Two kinds of surface meet at this site, and a small binder has to satisfy both at once. One is an oily strip along the target's helices; the other is a set of positive charges, beside a loop whose backbone offers hydrogen bonds. Grease alone leaves the charges unanswered, and charge alone leaves the strip exposed. The target is a HypC/HybG/HupF family hydrogenase formation chaperone, possibly one domain of it, and the binder is a three-helix miniprotein. Structures and shifts in binding alike are computed here, not measured.

Target sequence: MLKTTVVFDSEETKRLFLRYAIPCSMVLIRRGKVSEKTIDELKSKLMKNEKIRDDLEKIFTIAVRMLIILAKKSGKEKIDVQILHEYFWFKHVEAIEQRNTVFKDIPVQRCIVWPGVVVTDDGMVRTPIGIKKYQKDFLPDAKQGDHVVVHYGYMVEKITKKQYDKLISYYEDGNALKKFKCLVG

Starting binder, the first baseline: SQPERIRALLDRIRRRMRRQNVSEEYRRLFRALRRKFRRDPEGLTDDDRENILFLYLYTKFAAN

The two are predicted to dock like this:
């Protein structure tokens, strides 16, 4: 196994990774891979803009290894926002689907990243699966009309209209939306 | 069944690796996982399952 120190191109990129990874960490806690205390401390550091020194590959093994591999395939030495989007927007769904194949986890939780539009300042977001309230912890300044992505009950990133349109097109074209609704049940 | 679904994943990983330029380390890991699964389909640890998932995603999205 290659022993490469994980390198994000900035602390900001690392914090963005954590906004994507923390929301679905419950499955890691249930398996005993990581403690709830460890995840709570990561979230606290993230909210306080503290430097993150934790071994993220040890905690989020699949995600970090895939980001490293995708960066290298793209000719990059470091994980940047483009690599985060490639994985979390378009490839993470495959990990979710195959997770239920290889693990005996009882709760099958949807960890699909949905594009949405903020409807109310207190956190109501319209996505392809309906209007729901999402936690604003990572985006406290999100306001009505903002385009966002949501993951596992959180708003995780404010995105441009162009990015929103790209993601909406991905989910609405062909059978993508139908496939994901079946996963949610 | 879960063993049948895992077998299908392992078969798919195997077919991909035959066509790809994958490191000897990853090939060795895959062969060990496949041998362990064939000997005891119900005996995979959480680490084994995590490695199978990683190799599946790697061979689908990243390997040449």
């Amino acid at each position: 196994m290659l022993k490469t120190t994980v390198v994000f191109d900035s602390e900001e990129t690392k914090r963005l990774f954590l906004r994507y990874a923390i929301p679905c960490s419950m499955v890691l806690i249930r398996r005993g891979k990581v403690s709830e205390k460890t995840i709570d401390e990561l979230k606290s550091k993230l909210m306080k803009n503290e430097k993150i020194r934790d071994d993220l590959e040890k905690i989020f093994t699949i995600a970090v290894r895939m980001l490293i591999i995708l960066a290298k395939k793209s000719g990059k030495e470091k994980i940047d926002v483009q690599i985060l989007h490639e994985y979390f927007w378009f490839k993470h769904v495959e990990a979710i689907e195959q997770r239920n194949t290889v693990f005996k986890d009882i709760p099958v939780q949807r960890c699909i990243v949905w594009p949405g539009v903020v409807v109310t300042d207190d956190g109501m977001v319209r996505t392809p699966i309906g209007i729901k309230k999402y936690q604003k912890d990572f985006l406290p300044d999100a306001k009505q009309g903002d385009h966002v992505v949501v993951h596992y009950g959180y708003m995780v990133e404010k995105i441009t209209k162009k990015q929103y349109d790209k993601l909406i097109s991905y989910y609405e074209d062909g059978n993508a939306l139908k496939k994901f609704k079946c996963l949610v049940g | 069944s879960q063993p049948e679904r895992i077998r299908a994943l392992l078969d798919r990983i195997r077919r991909r690796m035959r066509r790809q330029n994958v490191s000897e380390e990853y090939r060795r890991l895959f062969r060990a996982l496949r041998r362990k699964f064939r000997r005891d389909p119900e005996g995979l640890t959480d680490d084994d399952r995590e490695n199978i998932l990683f190799l599946y995603l790697y061979t689908k999205f990243a390997a040449n």

On the target, Ile62, Met66 and Ile69 form the core of the oily strip. Arg31, Lys33, Arg65 and Lys104 supply positive charge, and Glu94 is a lone acid nearby. The loop runs through Phe103. The binder's helix 3 lies across most of this, while its helix 1 reaches the stretch from Thr101 to Lys104.

Round 1 tries R5K + D46S, on helices 1 and 3. It comes out level with the baseline in the prediction, so the baseline stays. Binder Lys5 rests against the target's Thr101, which Arg5 only grazed. Ser46 gives up Asp46's contact with Phe103 and hydrogen-bonds to Arg31 instead. One modest contact seems to replace another, which would fit a tie.

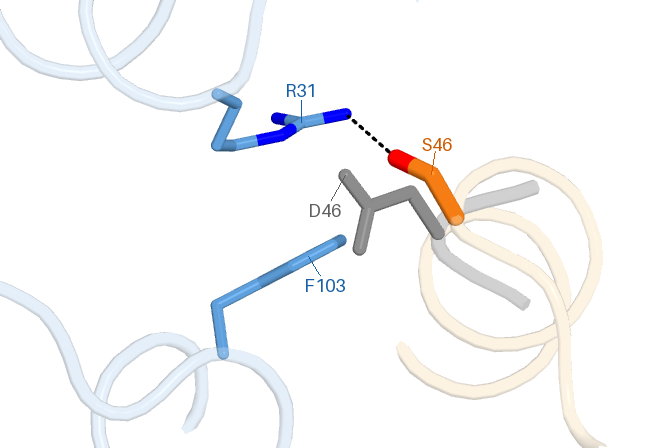
Close-up of D46S with the target's Arg31 and Phe103; the old side chain is gray, the new one orange and the target's residues blue. Only one of the repeated predictions is pictured each time, with dashes for its possible hydrogen bonds; a bond that most other predictions lack is treated as absent in the text.

Round 2 brings E50I + I52W, both on helix 3. In the prediction it comes out well behind, and the baseline is kept. Glu50 had salt bridges to the target's Arg31 and Lys33; Ile50 touches only Thr61 and Ile62. Trp52 gains contact with Val102, where Ile52 made little. The likely cost is the lost negative charge, since isoleucine cannot pair with a basic residue, though the two mutations are not separated.

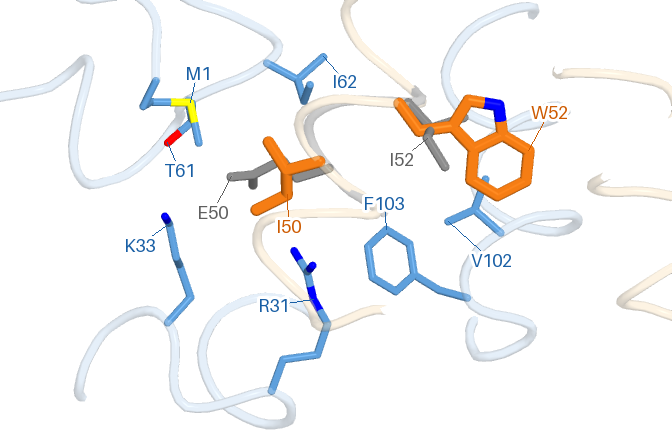
Close-up of E50I and I52W, with target residues including Arg31, Lys33, Ile62 and Val102.

Round 3 combines Q2I + I52L + L57V. The prediction puts it well behind, and the baseline stands. Gln2, on helix 1, had hydrogen-bonded to the backbone of the target's Thr101 and Phe103; Ile2 keeps only contact with Lys104. On helix 3, Val57 holds Met66 and Ala95 but loses Glu94, and Leu52 grazes Val102 just as Ile52 did. Nearby, binder Tyr56 also lets go of Glu94. An isoleucine side chain cannot hydrogen-bond, which may be part of the loss.

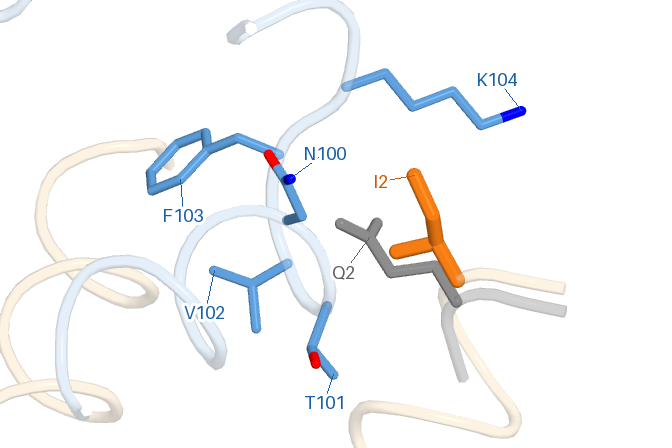
Close-up of Q2I with the target's loop residues from Asn100 to Lys104.

Round 4 tests L9Q + N51W + Y56H. It, too, comes out well behind in the prediction, leaving the baseline unchanged. Gln9, on helix 1, trades Leu9's contact with the target's Thr101 for a hydrogen bond to Gln98. On helix 3, Trp51 covers Thr61, Ile62 and Arg65, where Asn51 hardly reached, and His56 keeps Tyr56's hydrogen bond to Glu94. Binder Glu25 loses its hold on Met1. These contacts do not explain so large a drop.

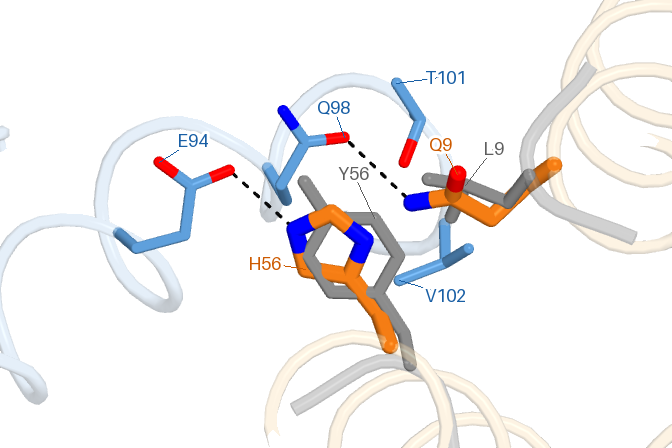
Close-up of Y56H and L9Q with the target's Glu94, Gln98, Thr101 and Val102.

Round 5 takes in R5Y + E25R + F54T, one mutation on each helix. Behind is where it comes out in the prediction, and the baseline holds. Phe54 had covered the target's Arg65, Met66 and Ile69; Thr54 touches Leu2 and Arg65, with a hydrogen bond to Arg65. Tyr5 gains Thr101 and a hydrogen bond to Gln98, while Arg25 loses Glu25's hydrogen bond to the backbone of Met1. A small, polar threonine probably covers the oily strip less well than phenylalanine.

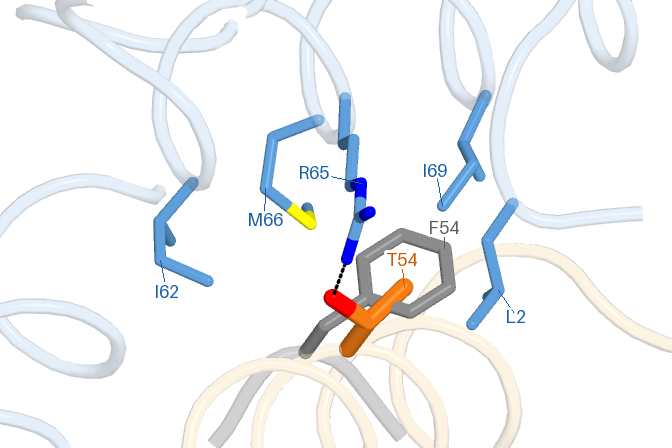
Close-up of F54T with the target's Leu2, Ile62, Arg65, Met66 and Ile69.

Round 6 sets E50W + Y56F + K60L along helix 3. This one comes out behind in the prediction, so the baseline is untouched. Trp50 loses the salt bridges to the target's Arg31 and Lys33 but lies against Val27, Leu28, Ile62, Arg99 and Phe103. Phe56 loses Tyr56's hydrogen bond to Glu94, and Leu60 loses Lys60's salt bridge to the same acid. The broad new contact evidently does not make up for these polar losses in the model.

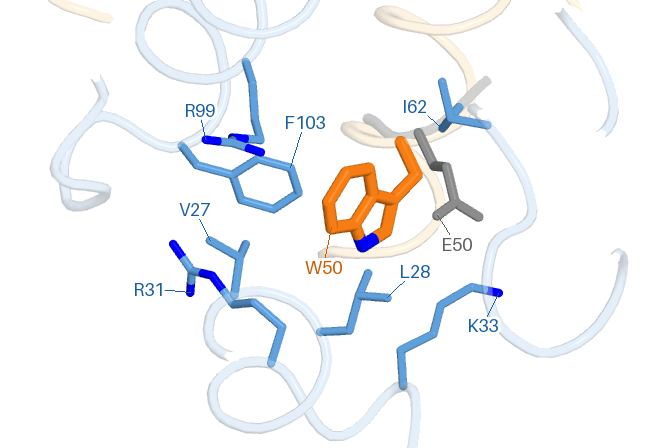
Close-up of E50W, with target residues including Val27, Leu28, Arg31, Lys33 and Phe103.

Round 7 pairs R5F on helix 1 with R49Q + Y58L on helix 3. The prediction has it coming out well behind; the baseline remains. Arg49 had hydrogen-bonded to the backbone of the target's Val102 and touched Val102, Phe103 and Lys104; Gln49 keeps only Phe103. Phe5 gains Thr101 and Val102, and Leu58 stays on Ile69 as Tyr58 did. Other acids on the binder even pick up salt bridges. The shorter side chain at 49 may matter, but the trio hides which mutation does the harm.

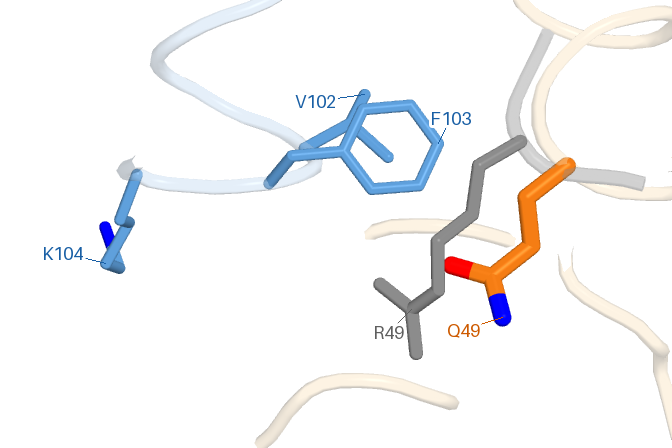
Close-up of R49Q with the target's Val102, Phe103 and Lys104.

Round 8 makes the changes R5K + I52R + K60L. Once more the prediction comes out well behind, and the baseline carries on. Lys5 finds no lasting contact this time, unlike in round 1. Arg52 grazes the target's Val102, as Ile52 did. Leu60 gives up Lys60's salt bridge to Glu94 and only skims Glu94 and Gln98. Losing that charge pair is a plausible cost, while helix 1 also loosens, with binder Ile6 and Leu9 dropping their loop contacts.

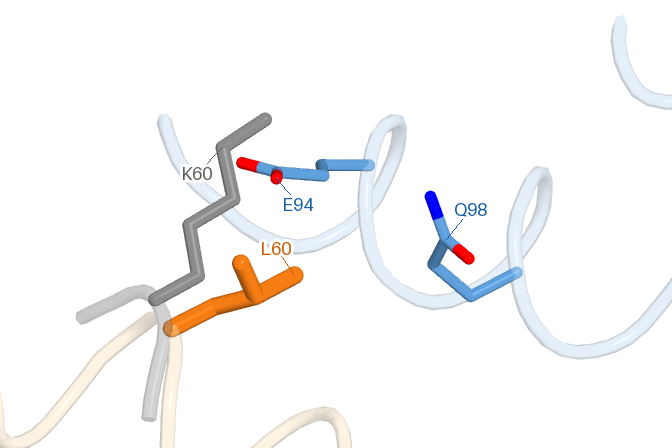
Close-up of K60L with the target's Glu94 and Gln98.

Round 9 swaps in F54N + Y56F on helix 3. It comes out well behind in the prediction, and the baseline is retained. Phe54 had sat on the target's Arg65, Met66 and Ile69, and Tyr56 had held Glu94 by a hydrogen bond. The model does not settle on a reliable placement for either new side chain, so there are no contacts to compare. A polar asparagine facing an oily strip is a reasonable suspect, no more.

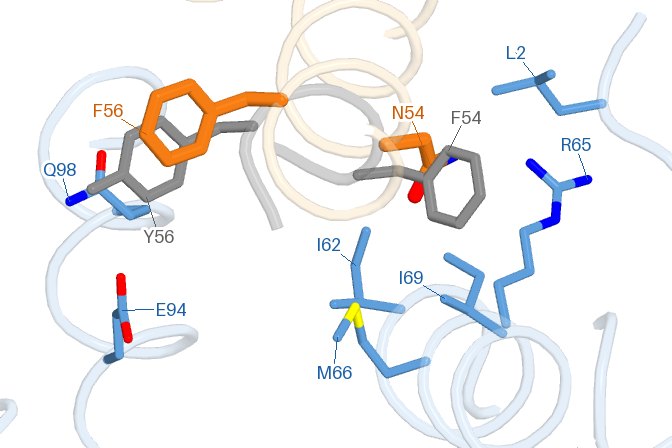
Close-up of F54N and Y56F, with target residues including Arg65, Met66, Ile69, Glu94 and Gln98.

Round 10 installs F61W + N64Q near the binder's C-terminal end. Well behind is how it comes out in the prediction, so the baseline does not move. Trp61 keeps Phe61's contacts with the target's Met66, Lys91 and Glu94, and its own backbone hydrogen bond to Lys73, and it adds Tyr87. Gln64 grazes Lys73 much as Asn64 did. The one listed loss is binder Tyr56's contact with Glu94, which leaves most of the drop unexplained.

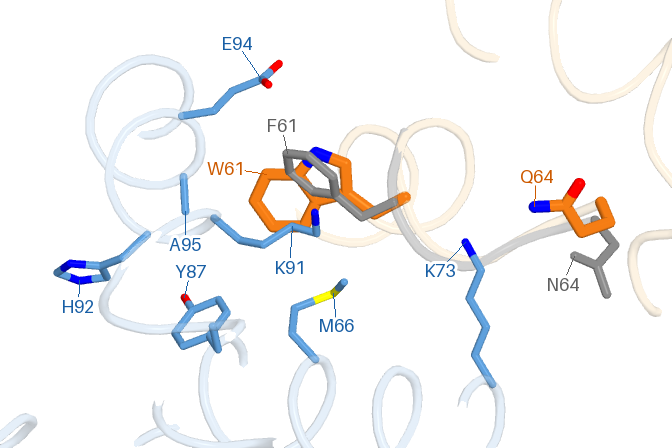
Close-up of F61W and N64Q, with target residues including Met66, Lys73, Tyr87, Lys91 and Glu94.

Round 11 joins R49K + L57F on helix 3. It comes out ahead in the prediction and becomes the new baseline. Phe57 keeps Leu57's contacts with the target's Met66, Glu94 and Ala95 and extends to Gln98. Lys49 stays on Val102 and Phe103 but drops Arg49's hydrogen bond to the Val102 backbone. Binder Arg5 gains a hydrogen bond to the backbone of Thr101. The larger aromatic ring plausibly helps by covering more surface, yet the pair is not tested apart.

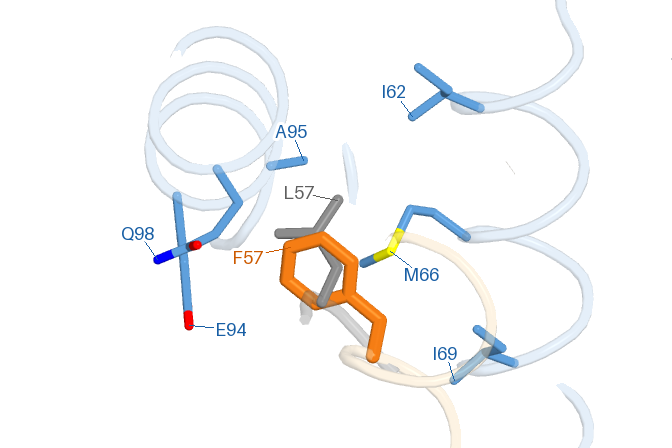
Close-up of L57F, with target residues including Met66, Glu94, Ala95 and Gln98.

Round 12 adds R5K + F54L to that baseline. The result comes out behind in the prediction, and the baseline is not replaced. Phe54 now covers the target's Leu2, Arg65 and Ile69; Leu54 covers Arg65 and Met66. Lys5 keeps Thr101 but loses Arg5's backbone hydrogen bond there. Binder Asn51 also loses its hydrogen bond to Arg65, while Tyr56 regains Glu94. Leucine is oily but smaller than phenylalanine, so size may count at 54 as well as greasiness.

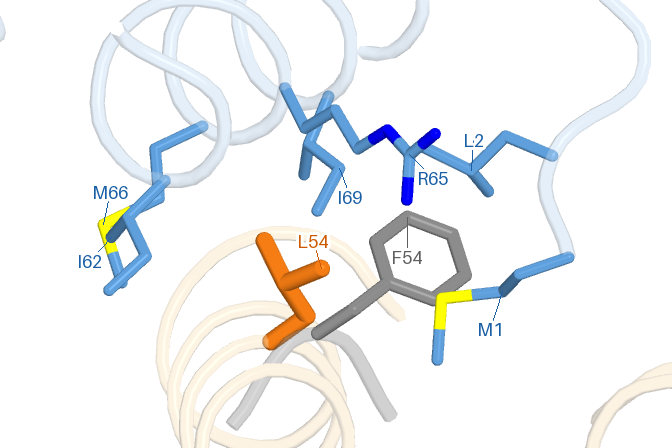
Close-up of F54L, with target residues including Leu2, Arg65, Met66 and Ile69.

Round 13 applies E50K + L53T + F57Y, all on helix 3. In the prediction it comes out well behind; the baseline persists. Lys50 loses both salt bridges, to the target's Arg31 and Lys33, and touches only Thr61. Thr53 swaps Leu53's wide contact, from Ile62 to Phe103, for a hydrogen bond to Arg99. Tyr57 stays on Met66, Ala95 and Gln98 and hydrogen-bonds to the Ala95 backbone, but leaves Glu94. Putting a positive charge near Arg31 and Lys33 is likely unfavorable.

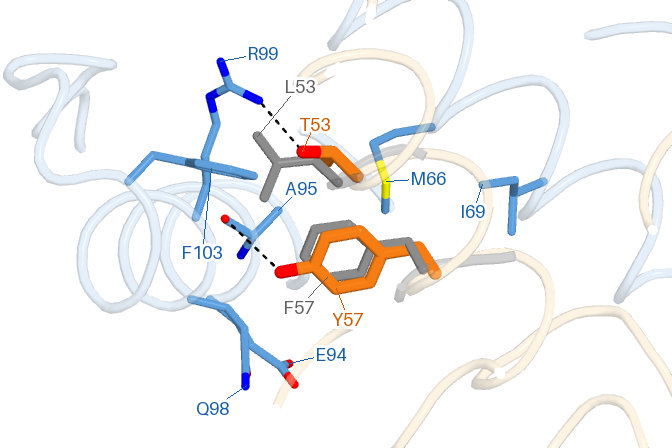
Close-up of F57Y and L53T, with target residues including Met66, Glu94, Ala95, Arg99 and Phe103.

Round 14 introduces L29A on helix 2 with K49R + N51D on helix 3. The prediction comes out ahead, and this design is the baseline from here. Asp51 turns Asn51's hydrogen bond to the target's Arg65 into a salt bridge and also touches Leu2. Arg49 restores the hydrogen bond to the Val102 backbone. Ala29 touches Leu2 where Leu29 touched Met1. A negative charge opposite Arg65 is an appealing reason, though the three mutations share the credit.

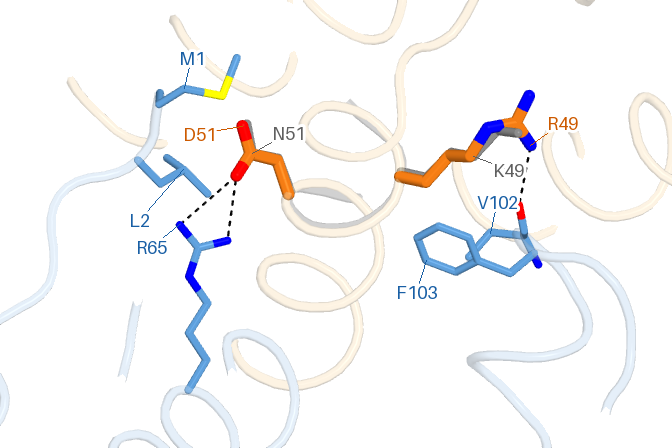
Close-up of K49R and N51D with the target's Met1, Leu2, Arg65, Val102 and Phe103.

Round 15 trims two side chains, I6V + R49A. It comes out well behind in the prediction, and the baseline stays put. Ala49 loses Arg49's backbone hydrogen bond and its contact with the target's Val102, keeping Phe103. Val6, on helix 1, merely skims Val102, which Ile6 had covered. Binder Asp46 and Glu50 also part from Phe103. Both replacements are smaller, so thinner cover over this loop is a fair inference.

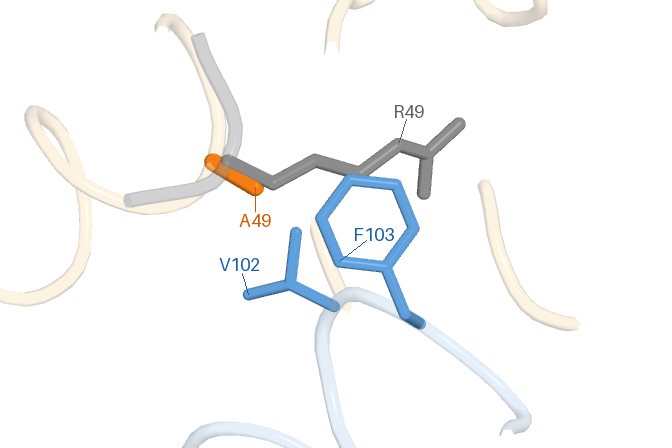
Close-up of R49A with the target's Val102 and Phe103.

Round 16 tests L9H + D46Y + D48L. The prediction comes out well behind, and the baseline is kept. Tyr46 loses Asp46's salt bridge to the target's Arg31, though it covers Arg31, Lys33 and Phe103 and hydrogen-bonds to Arg99. His9 gains a hydrogen bond to Gln98 and rests on Thr101. Position 48 has no lasting contact before or after. Binder Glu50 loses its own salt bridge to Arg31, so weaker charge pairing there may contribute.

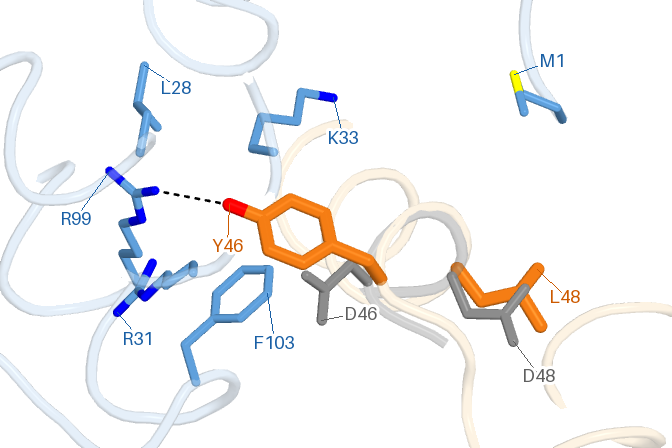
Close-up of D46Y and D48L, with target residues including Arg31, Lys33, Arg99 and Phe103.

Round 17 places Y26W on helix 2 and K60H on helix 3. Again the prediction comes out well behind, without a change of baseline. Tyr26 had rested on the target's Leu2; Trp26 only skims Met1. His60 makes no lasting contact, so Lys60's salt bridge to Glu94 is gone. Binder Phe54 also slips off Thr4. The missing charge pair may matter, but the round cannot divide the loss between the two positions.

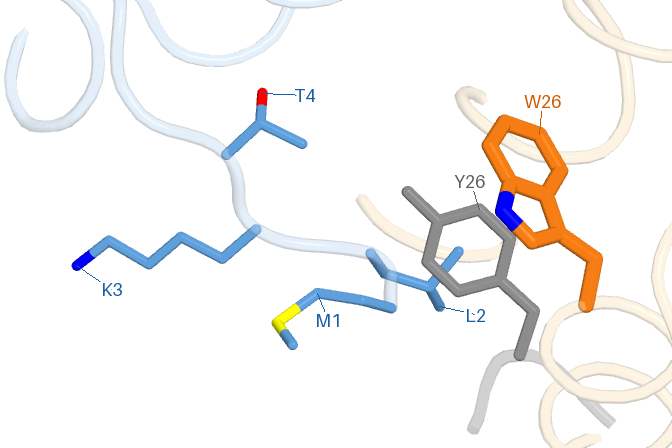
Close-up of Y26W with the target's Met1, Leu2, Lys3 and Thr4.

Round 18 carries R12E + F57L + A63N. It comes out well behind in the prediction, and the baseline is unchanged. Leu57 keeps the target's Met66, Glu94 and Ala95 but loses Phe57's contact with Gln98. Positions 12 and 63 touch nothing steadily in either version. Elsewhere, binder Ala29 and Asp51 let go of Leu2. The smaller side chain at 57 fits the loss, as the reverse change fits the gain in round 11, but neither round isolates it.

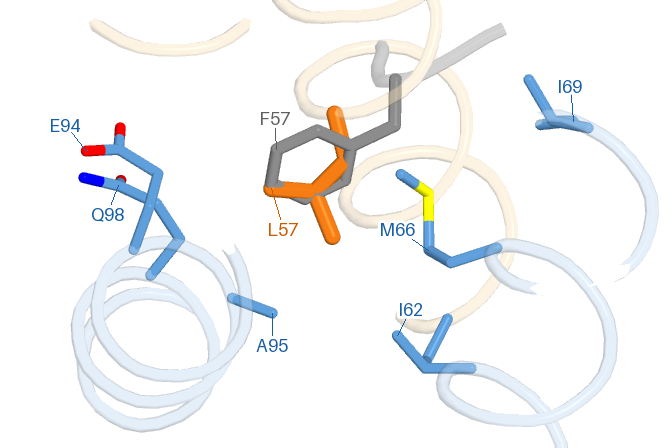
Close-up of F57L, with target residues including Met66, Glu94, Ala95 and Gln98.

The best design is therefore the baseline set in round 14. It differs from the start by L29A + N51D + L57F, with position 49 back to arginine, and comes out well ahead of the start in the prediction.

Final binder: SQPERIRALLDRIRRRMRRQNVSEEYRRAFRALRRKFRRDPEGLTDDDREDILFLYFYTKFAAN

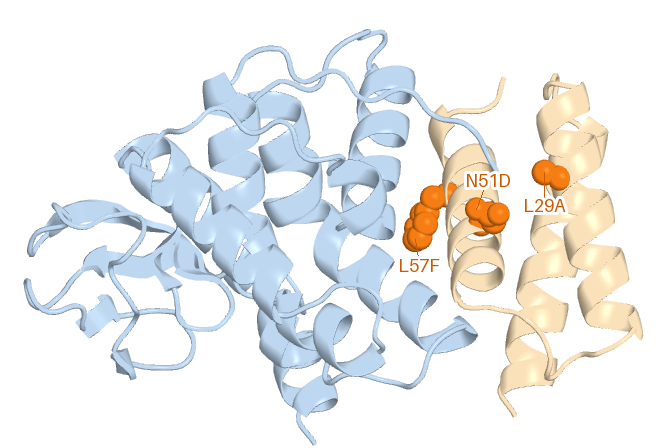
The whole final complex, target pale blue and binder pale orange, with the side chains that differ from the start as orange spheres.

What the predictions favor on this target is a helix 3 that is oily on one face and acidic where it meets positive charge. Position 54 favors phenylalanine over the target's Leu2, Arg65 and Ile69: threonine, asparagine and leucine all come out behind, each with other mutations present. Position 57 favors phenylalanine too, with valine, leucine and tyrosine all in losing combinations. Leu53 makes broad contact, and its one replacement, threonine, loses in company.

Charge needs matching. Glu50 faces Arg31 and Lys33, and isoleucine, tryptophan and lysine there all fall behind. Asp51 suits Arg65, as part of a winning set. Lys60 pairs with Glu94, and every round that removes it loses, though never alone. Position 49 accepts arginine or lysine in winning rounds, while glutamine and alanine appear only in losing ones; a long, positive side chain over Val102 and Phe103 looks the safer choice. At the loop, Gln2 offers hydrogen bonds to the backbone that isoleucine cannot.

The things to avoid are small or polar side chains over the oily strip, and uncharged or positive ones opposite Arg31 and Lys33. More contact is not a reliable guide either: large aromatics at 50, 51 and 61 gain neighbors and still sit in losing designs. Since most rounds change several residues together, these preferences are best tested one mutation at a time.